# Substitutions in a nanobody against a ChsH2 OB-fold protein

The target is a ChsH2 C-terminal OB-fold domain-containing protein from Betaproteobacteria.

Target sequence: MYVAPYPLWSPEPDAGLLASRAADTGELIFPAFPDASPLAARHAPVALPSIGEVYSFTVIHPTAKSGLAPYALGYVDLPGPVRIFGRLQGKARPAIGERYRAVPDEQFGYVFEAVEGASA

Starting nanobody, numbered sequentially: QVQLQESGGGLVQPGGSLRLSCAASGSVSNILFMGWYRQAPGKQREQVATIYSNGSTYYADSVKGRFTISRDNAKNTVYLQMNSLKPEDTAVYYCNAFYFVSSREVERSWGQGTQVTVSS

All structures and effects described here are computational predictions, unconfirmed by experiment.

## Trial 1

The binder receives leucine in place of Phe33 (CDR1) and tyrosine in place of Phe98 (CDR3), and the predicted effect on binding is strongly unfavorable. Phe33 rests against target Pro11, whereas Phe98 has no consistent partner. The variant cannot be placed reliably, so contacts do not explain the loss, and the starting design stays.

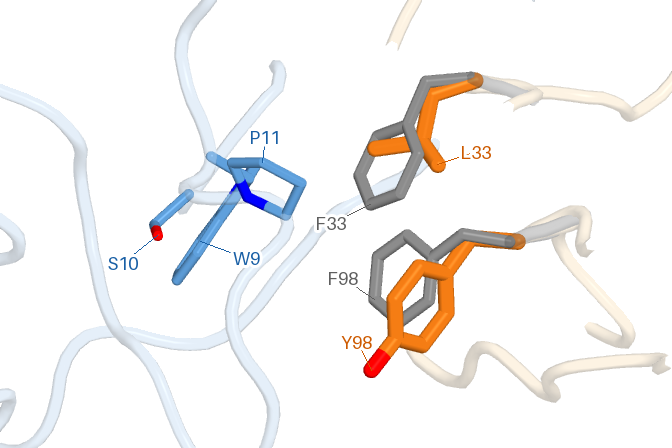
Leu33 and Tyr98 overlaid on the earlier pose near target Trp9 and Pro11, with old side chains gray, new ones orange and target residues blue. Dashes in these pictures mark polar contacts in a single prediction; the description keeps to bonds found in a majority of the models.

## Trial 2

The consequence of leucine in place of Tyr58 (CDR2) and tyrosine in place of Phe98 is greatly strengthened predicted binding. Tyr58 lies against target Pro11 and Pro45, while Leu58 only grazes a patch including target Pro11, Leu18 and Asp35. Tyr98 just reaches target Pro104. The smaller leucine may fit more easily, but these faint contacts cannot apportion the gain. This variant becomes the running best.

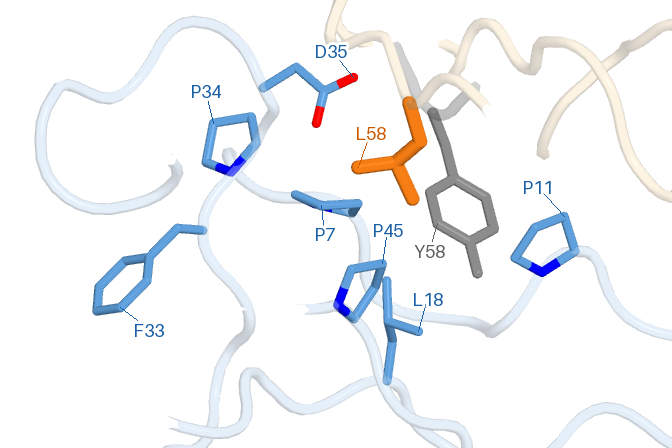
Leucine in place of Tyr58, near target Pro11, Leu18 and Pro45.

## Trial 3

With asparagine in place of Leu32, glycine in place of Ser53, threonine in place of Ser56 and proline in place of Phe100, predicted affinity decreases sharply from the running best. No dependable pose emerges. The first three original residues only skim the target, but Phe100 in CDR3 covers target Met1 and Pro104 through Glu106. Proline may sacrifice that packing and distort the loop.

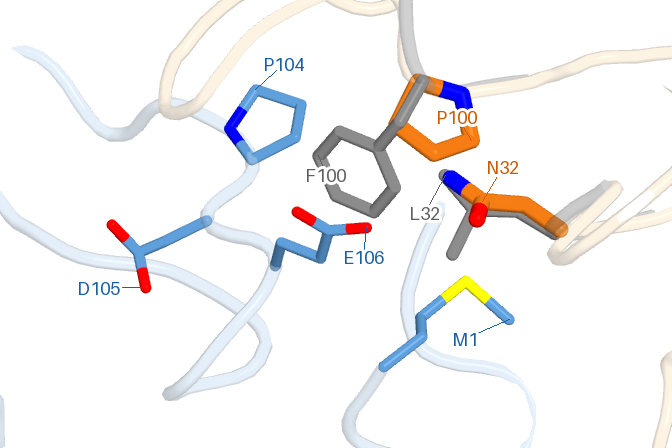
Pro100 and Asn32 overlaid on the earlier pose near target Met1, Pro104 and Glu106.

## Trial 4

When asparagine in place of Ser53 (CDR2) and tyrosine in place of Val101 (CDR3) are modeled, the complex is about as stable as before. Asn53 meets target Val3 more fully than serine does, and position 101 remains without a stable partner. A lost backbone hydrogen bond between binder Ser103 and target Glu106 may offset the added packing. The running best is unchanged.

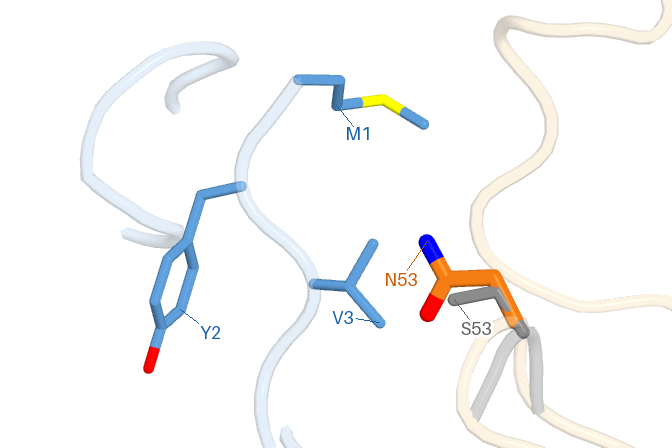
Asparagine in place of Ser53, near target Met1 and Val3.

## Trial 5

This trial puts glycine in place of Ser56 and tyrosine in place of Leu58, both in CDR2. Predicted affinity worsens greatly. Both original residues lightly touch the target around Pro7 and Pro34, and the variant has no reliable placement. Glycine may loosen the loop, or the restored ring may fit poorly.

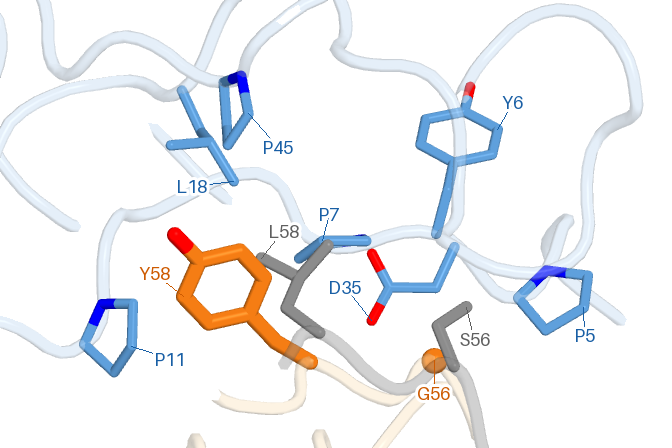
Tyr58 and Gly56 near target Pro7, Pro11 and Leu18.

## Trial 6

Lysine in place of Ser29, alanine in place of Ser56, glutamate in place of Val101 and proline in place of Val106 are together predicted to be unfavorable for binding. Ala56 settles against target Pro5 through Pro7, Pro106 retains target Pro104, and neither new charge finds a lasting partner. However, binder Ser103 loses its bond to target Glu106, and binder Phe100 leaves target Met1. Disturbance of CDR3 may outweigh the new packing.

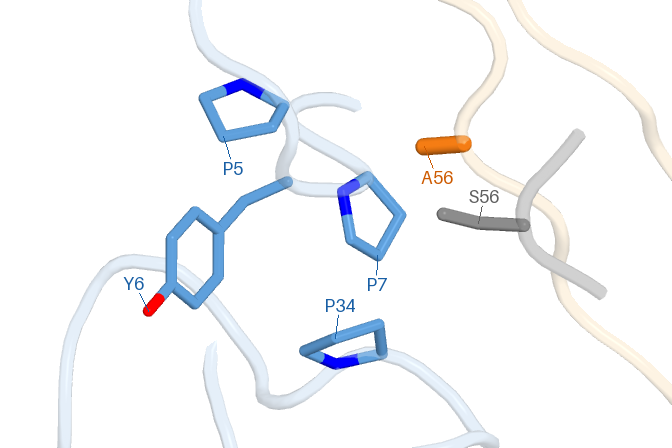
Alanine in place of Ser56, near target Pro5, Tyr6 and Pro7.

## Trial 7

Leucine in place of Ile31 (CDR1) and tyrosine in place of Leu58 result in much weaker predicted binding. The pose is uncertain. Ile31 merely brushes target Met1, and Tyr58 is shared with trial 5, which suggests that this background prefers a smaller aliphatic side chain at 58.

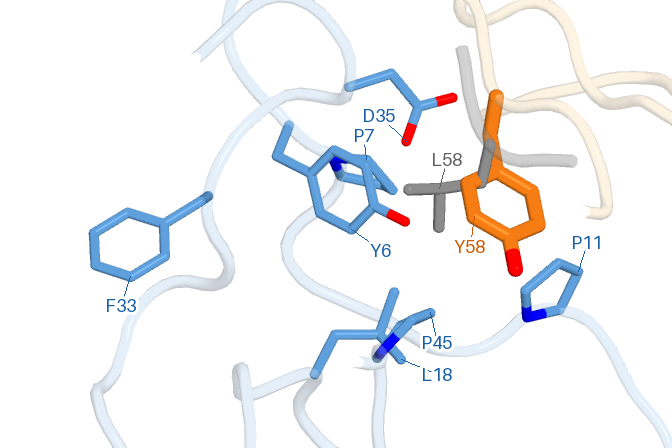
Tyrosine in place of Leu58, near target Pro11, Leu18 and Pro45.

## Trial 8

With histidine in place of Asn30, leucine in place of Phe33, asparagine in place of Ser53 and tyrosine in place of Val101, predicted affinity increases. In CDR1, His30 turns a glancing contact with target Glu106 into packing and a hydrogen bond, while Leu33 reaches target Pro13 as well as Pro11. Framework Tyr37 moves its hydrogen bond from the backbone of target Pro11 to Glu12.

Asn53 and Tyr101 make no persistent contact and are neutral together in trial 4, so the CDR1 pair is the likelier source of the gain. Leu33 and Tyr98, unfavorable in trial 1, now coexist, perhaps because position 58 is leucine. All four substitutions enter the running best.

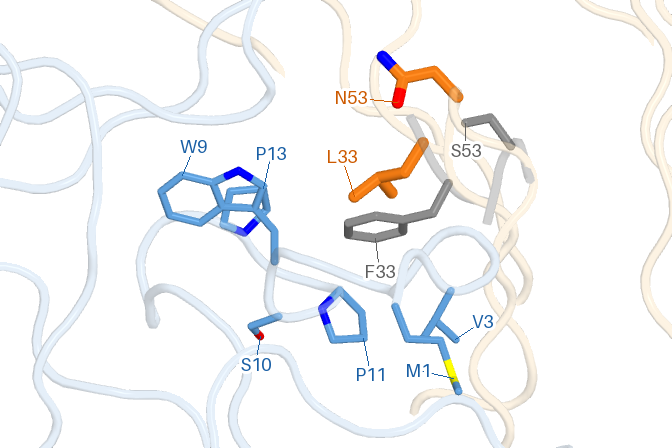
Leu33 and Asn53, shown with target Val3, Pro11 and Pro13.

## Trial 9

When phenylalanine in place of Tyr52, isoleucine in place of Ser56, asparagine in place of Leu58 and tryptophan in place of Tyr99 are modeled, the complex is greatly destabilized. No clear pose remains. In the running best, Tyr52 and Ser56 hydrogen-bond to the target backbone at Trp9 and Tyr6, respectively, and Leu58 nestles against target Pro11 and Leu18. Removing two hydroxyls and making position 58 polar plausibly undermines CDR2.

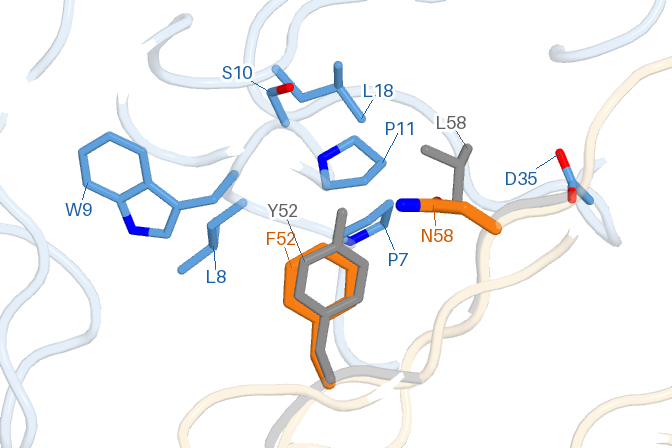
Phe52 and Asn58 overlaid on the earlier pose near target Trp9, Pro11 and Leu18.

## Trial 10

This variant carries lysine in place of Tyr52, tyrosine in place of Leu58, tyrosine in place of Phe100 and asparagine in place of Arg104. Predicted affinity worsens severely, and placement is unreliable. Arg104 in CDR3 forms a hydrogen bond with target Gln89 and a salt bridge with Glu113, a pairing that short, neutral asparagine cannot reproduce. The other substitutions also alter packing residues, so the cause is unresolved.

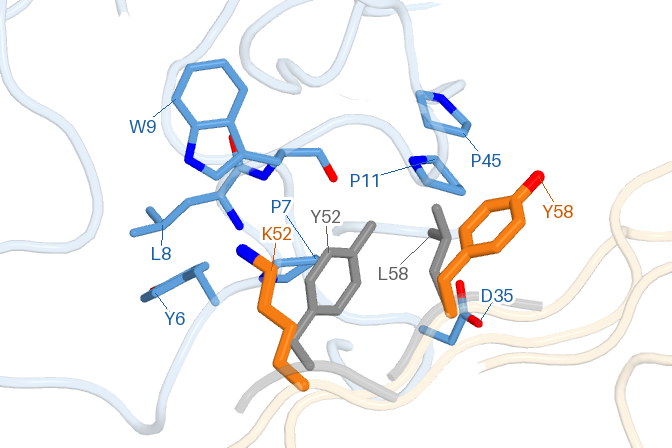
Lys52 and Tyr58 overlaid on the earlier pose near target Pro7, Trp9 and Pro11.

## Trial 11

For glutamate in place of Ser29 (CDR1) and proline in place of Tyr59 (CDR2), the predicted effect on binding is roughly neutral. Position 29 still only grazes target Glu106. Pro59 keeps the packing against target Asp35 but loses the backbone hydrogen bond, suggesting that this bond contributes little. Neither substitution is retained.

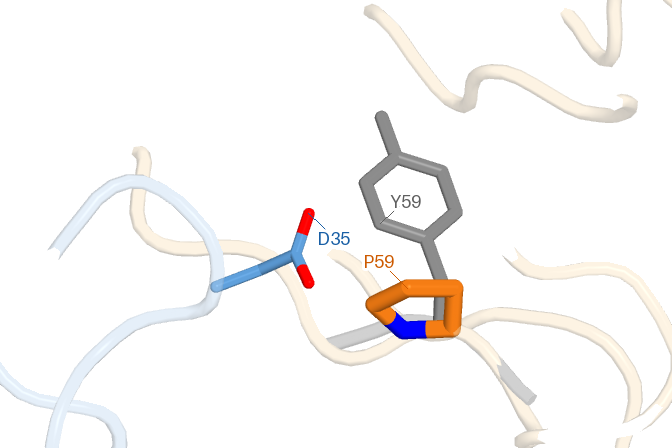
Proline in place of Tyr59, beside target Asp35.

## Trial 12

The consequence of lysine in place of Ser29, alanine in place of Ser56, lysine in place of Leu58 and tryptophan in place of Tyr99 is greatly weakened predicted binding. Without a trustworthy pose any explanation is tentative, but Lys58 would bring a charge to the nonpolar patch at target Pro11 and Leu18.

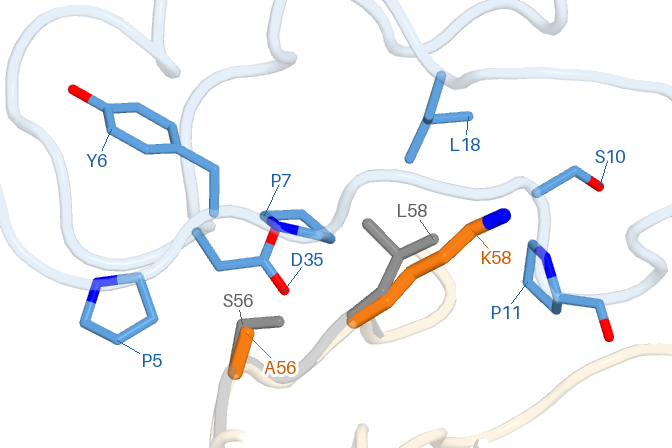
Lys58 and Ala56 overlaid on the earlier pose near target Tyr6, Pro11 and Leu18.

## Trial 13

With isoleucine in place of Leu33, proline in place of Thr57, lysine in place of Tyr59 and tyrosine in place of Arg108, predicted affinity decreases steeply. The variant finds no convincing pose. Tyrosine cannot maintain the salt bridge from Arg108 in CDR3 to target Glu12, although altered packing at 33 or a stiffened CDR2 could also contribute.

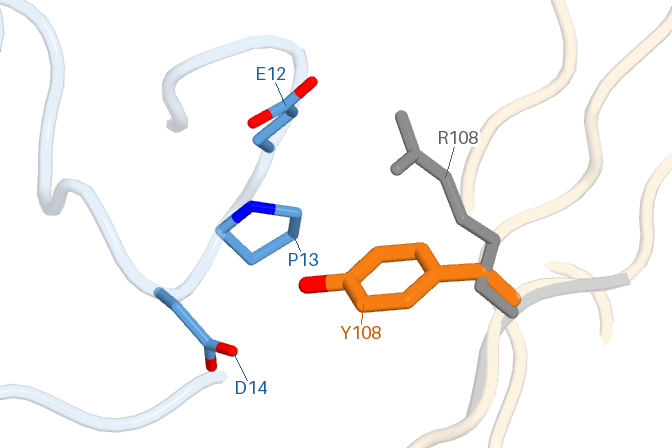
Tyrosine in place of Arg108, overlaid on the earlier pose near target Glu12 and Pro13.

## Trial 14

Modeling tyrosine in place of Leu33, glycine in place of Ser56, tyrosine in place of Leu58 and phenylalanine in place of Tyr98 strongly destabilizes the complex. Its arrangement becomes uncertain. All four original residues line the target segment from Pro5 to Pro13, and two added rings may crowd Pro11.

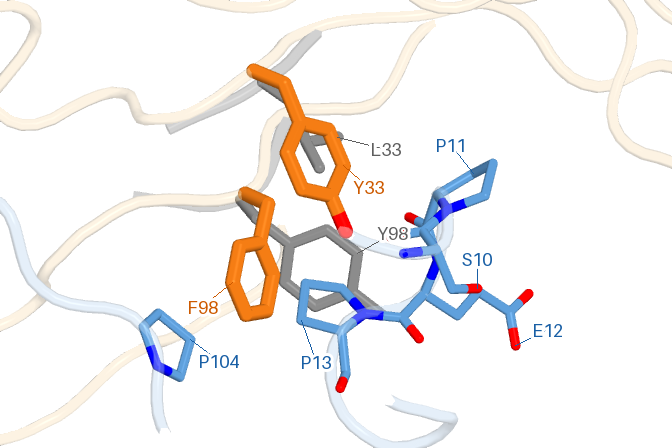
Tyr33 and Phe98 overlaid on the earlier pose near target Pro11, Glu12 and Pro13.

## Trial 15

Here CDR3 carries phenylalanine in place of Tyr98 and proline in place of Val106. Predicted affinity worsens greatly. Tyr98 lies against target Glu12 and Pro13, whereas Phe98 holds neither, and binder Tyr37 also loses its bond to Glu12. The hydroxyl may therefore help organize this region. Pro106 still meets target Pro104, but it also features in the unfavorable trial 6 and may share responsibility.

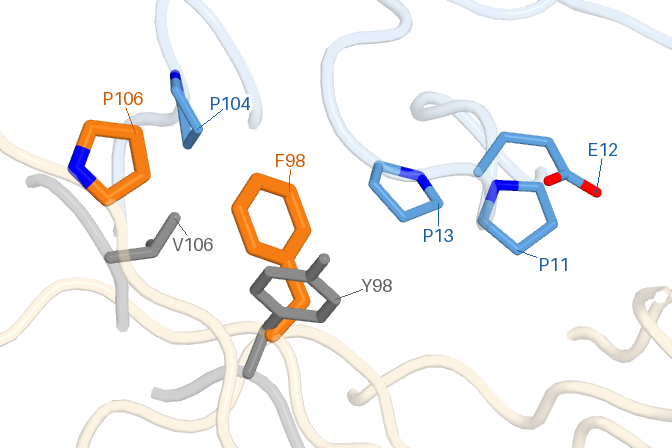
Phe98 and Pro106, shown with target Glu12, Pro13 and Pro104.

## Trial 16

Tryptophan in place of Leu32 (CDR1) and valine in place of Tyr52 have a strongly unfavorable predicted effect on binding. Trp32 keeps target Pro104 and adds Trp9 and Pro13. Val52 retains target Pro7 but loses both packing and hydrogen bonding at Trp9. The pose shifts, separating binder Leu33 from target Pro11 and Pro13, so the added bulk apparently cannot replace the original fit.

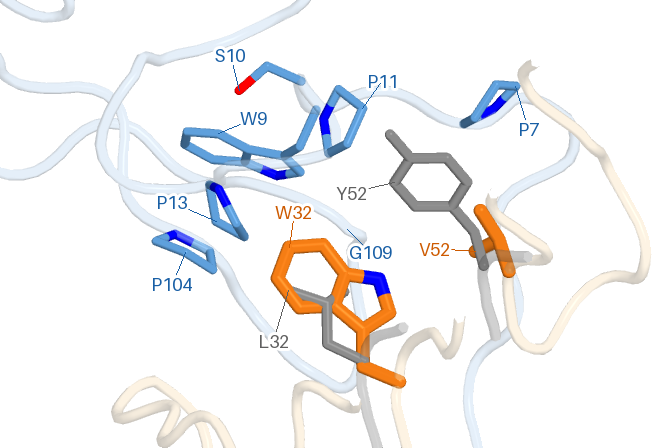
Trp32 and Val52 near target Pro7, Trp9, Pro13 and Pro104.

## Trial 17

Serine in place of Tyr52 and asparagine in place of Phe100 lead to far weaker predicted binding. No reliable pose results. These small polar residues probably cannot replace the rings that cover target Pro7 and Trp9 at one site and Pro104 through Glu106 at the other.

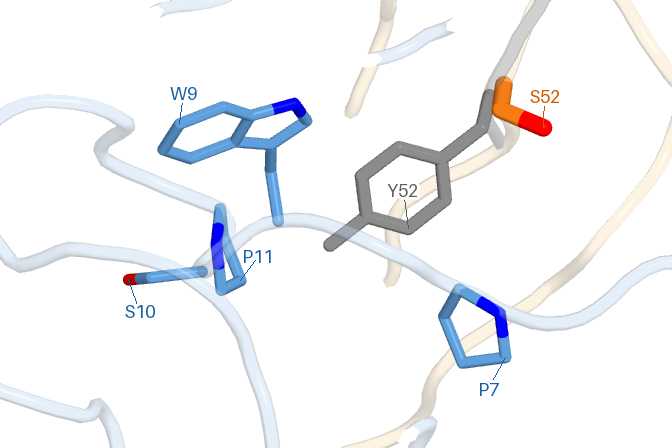
Serine in place of Tyr52, overlaid on the earlier pose near target Pro7 and Trp9.

## The final design and its interface

The best design comes from trial 8 and is predicted to bind far better than the start, with a confidently modeled interface. It carries His30, Leu33, Asn53, Leu58, Tyr98 and Tyr101.

Final sequence: QVQLQESGGGLVQPGGSLRLSCAASGSVSHILLMGWYRQAPGKQREQVATIYNNGSTLYADSVKGRFTISRDNAKNTVYLQMNSLKPEDTAVYYCNAYYFYSSREVERSWGQGTQVTVSS

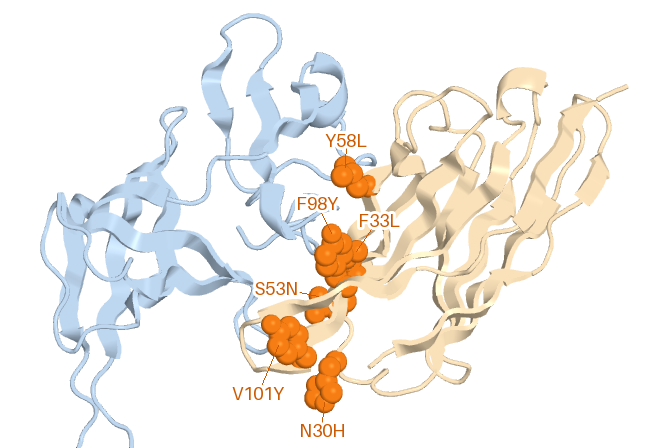
The final complex, with the target pale blue, the binder pale orange and side chains that differ from the start as orange spheres.

Along the target's proline-rich loop from Pro5 to Pro13, the predictions favor leucines at binder positions 33 and 58, tyrosines at 52 and 98, and small hydrogen-bonding residues at 54 and 56. Binder Tyr37 and Arg108 supply polar partners for target Glu12. Around target Pro104 through Glu106, the favored binder offers nonpolar Leu32, Phe100 and Val106 with hydrogen-bonding His30, while Arg104 reaches target Gln89 and Glu113.

The predictions disfavor variants that replace binder Tyr52 or Phe100, remove either interface arginine or the Tyr98 hydroxyl, put proline at 106, or make position 58 aromatic, polar or charged. Because every trial combines substitutions, these preferences remain inferences, best supported at the repeatedly varied positions 52 and 58.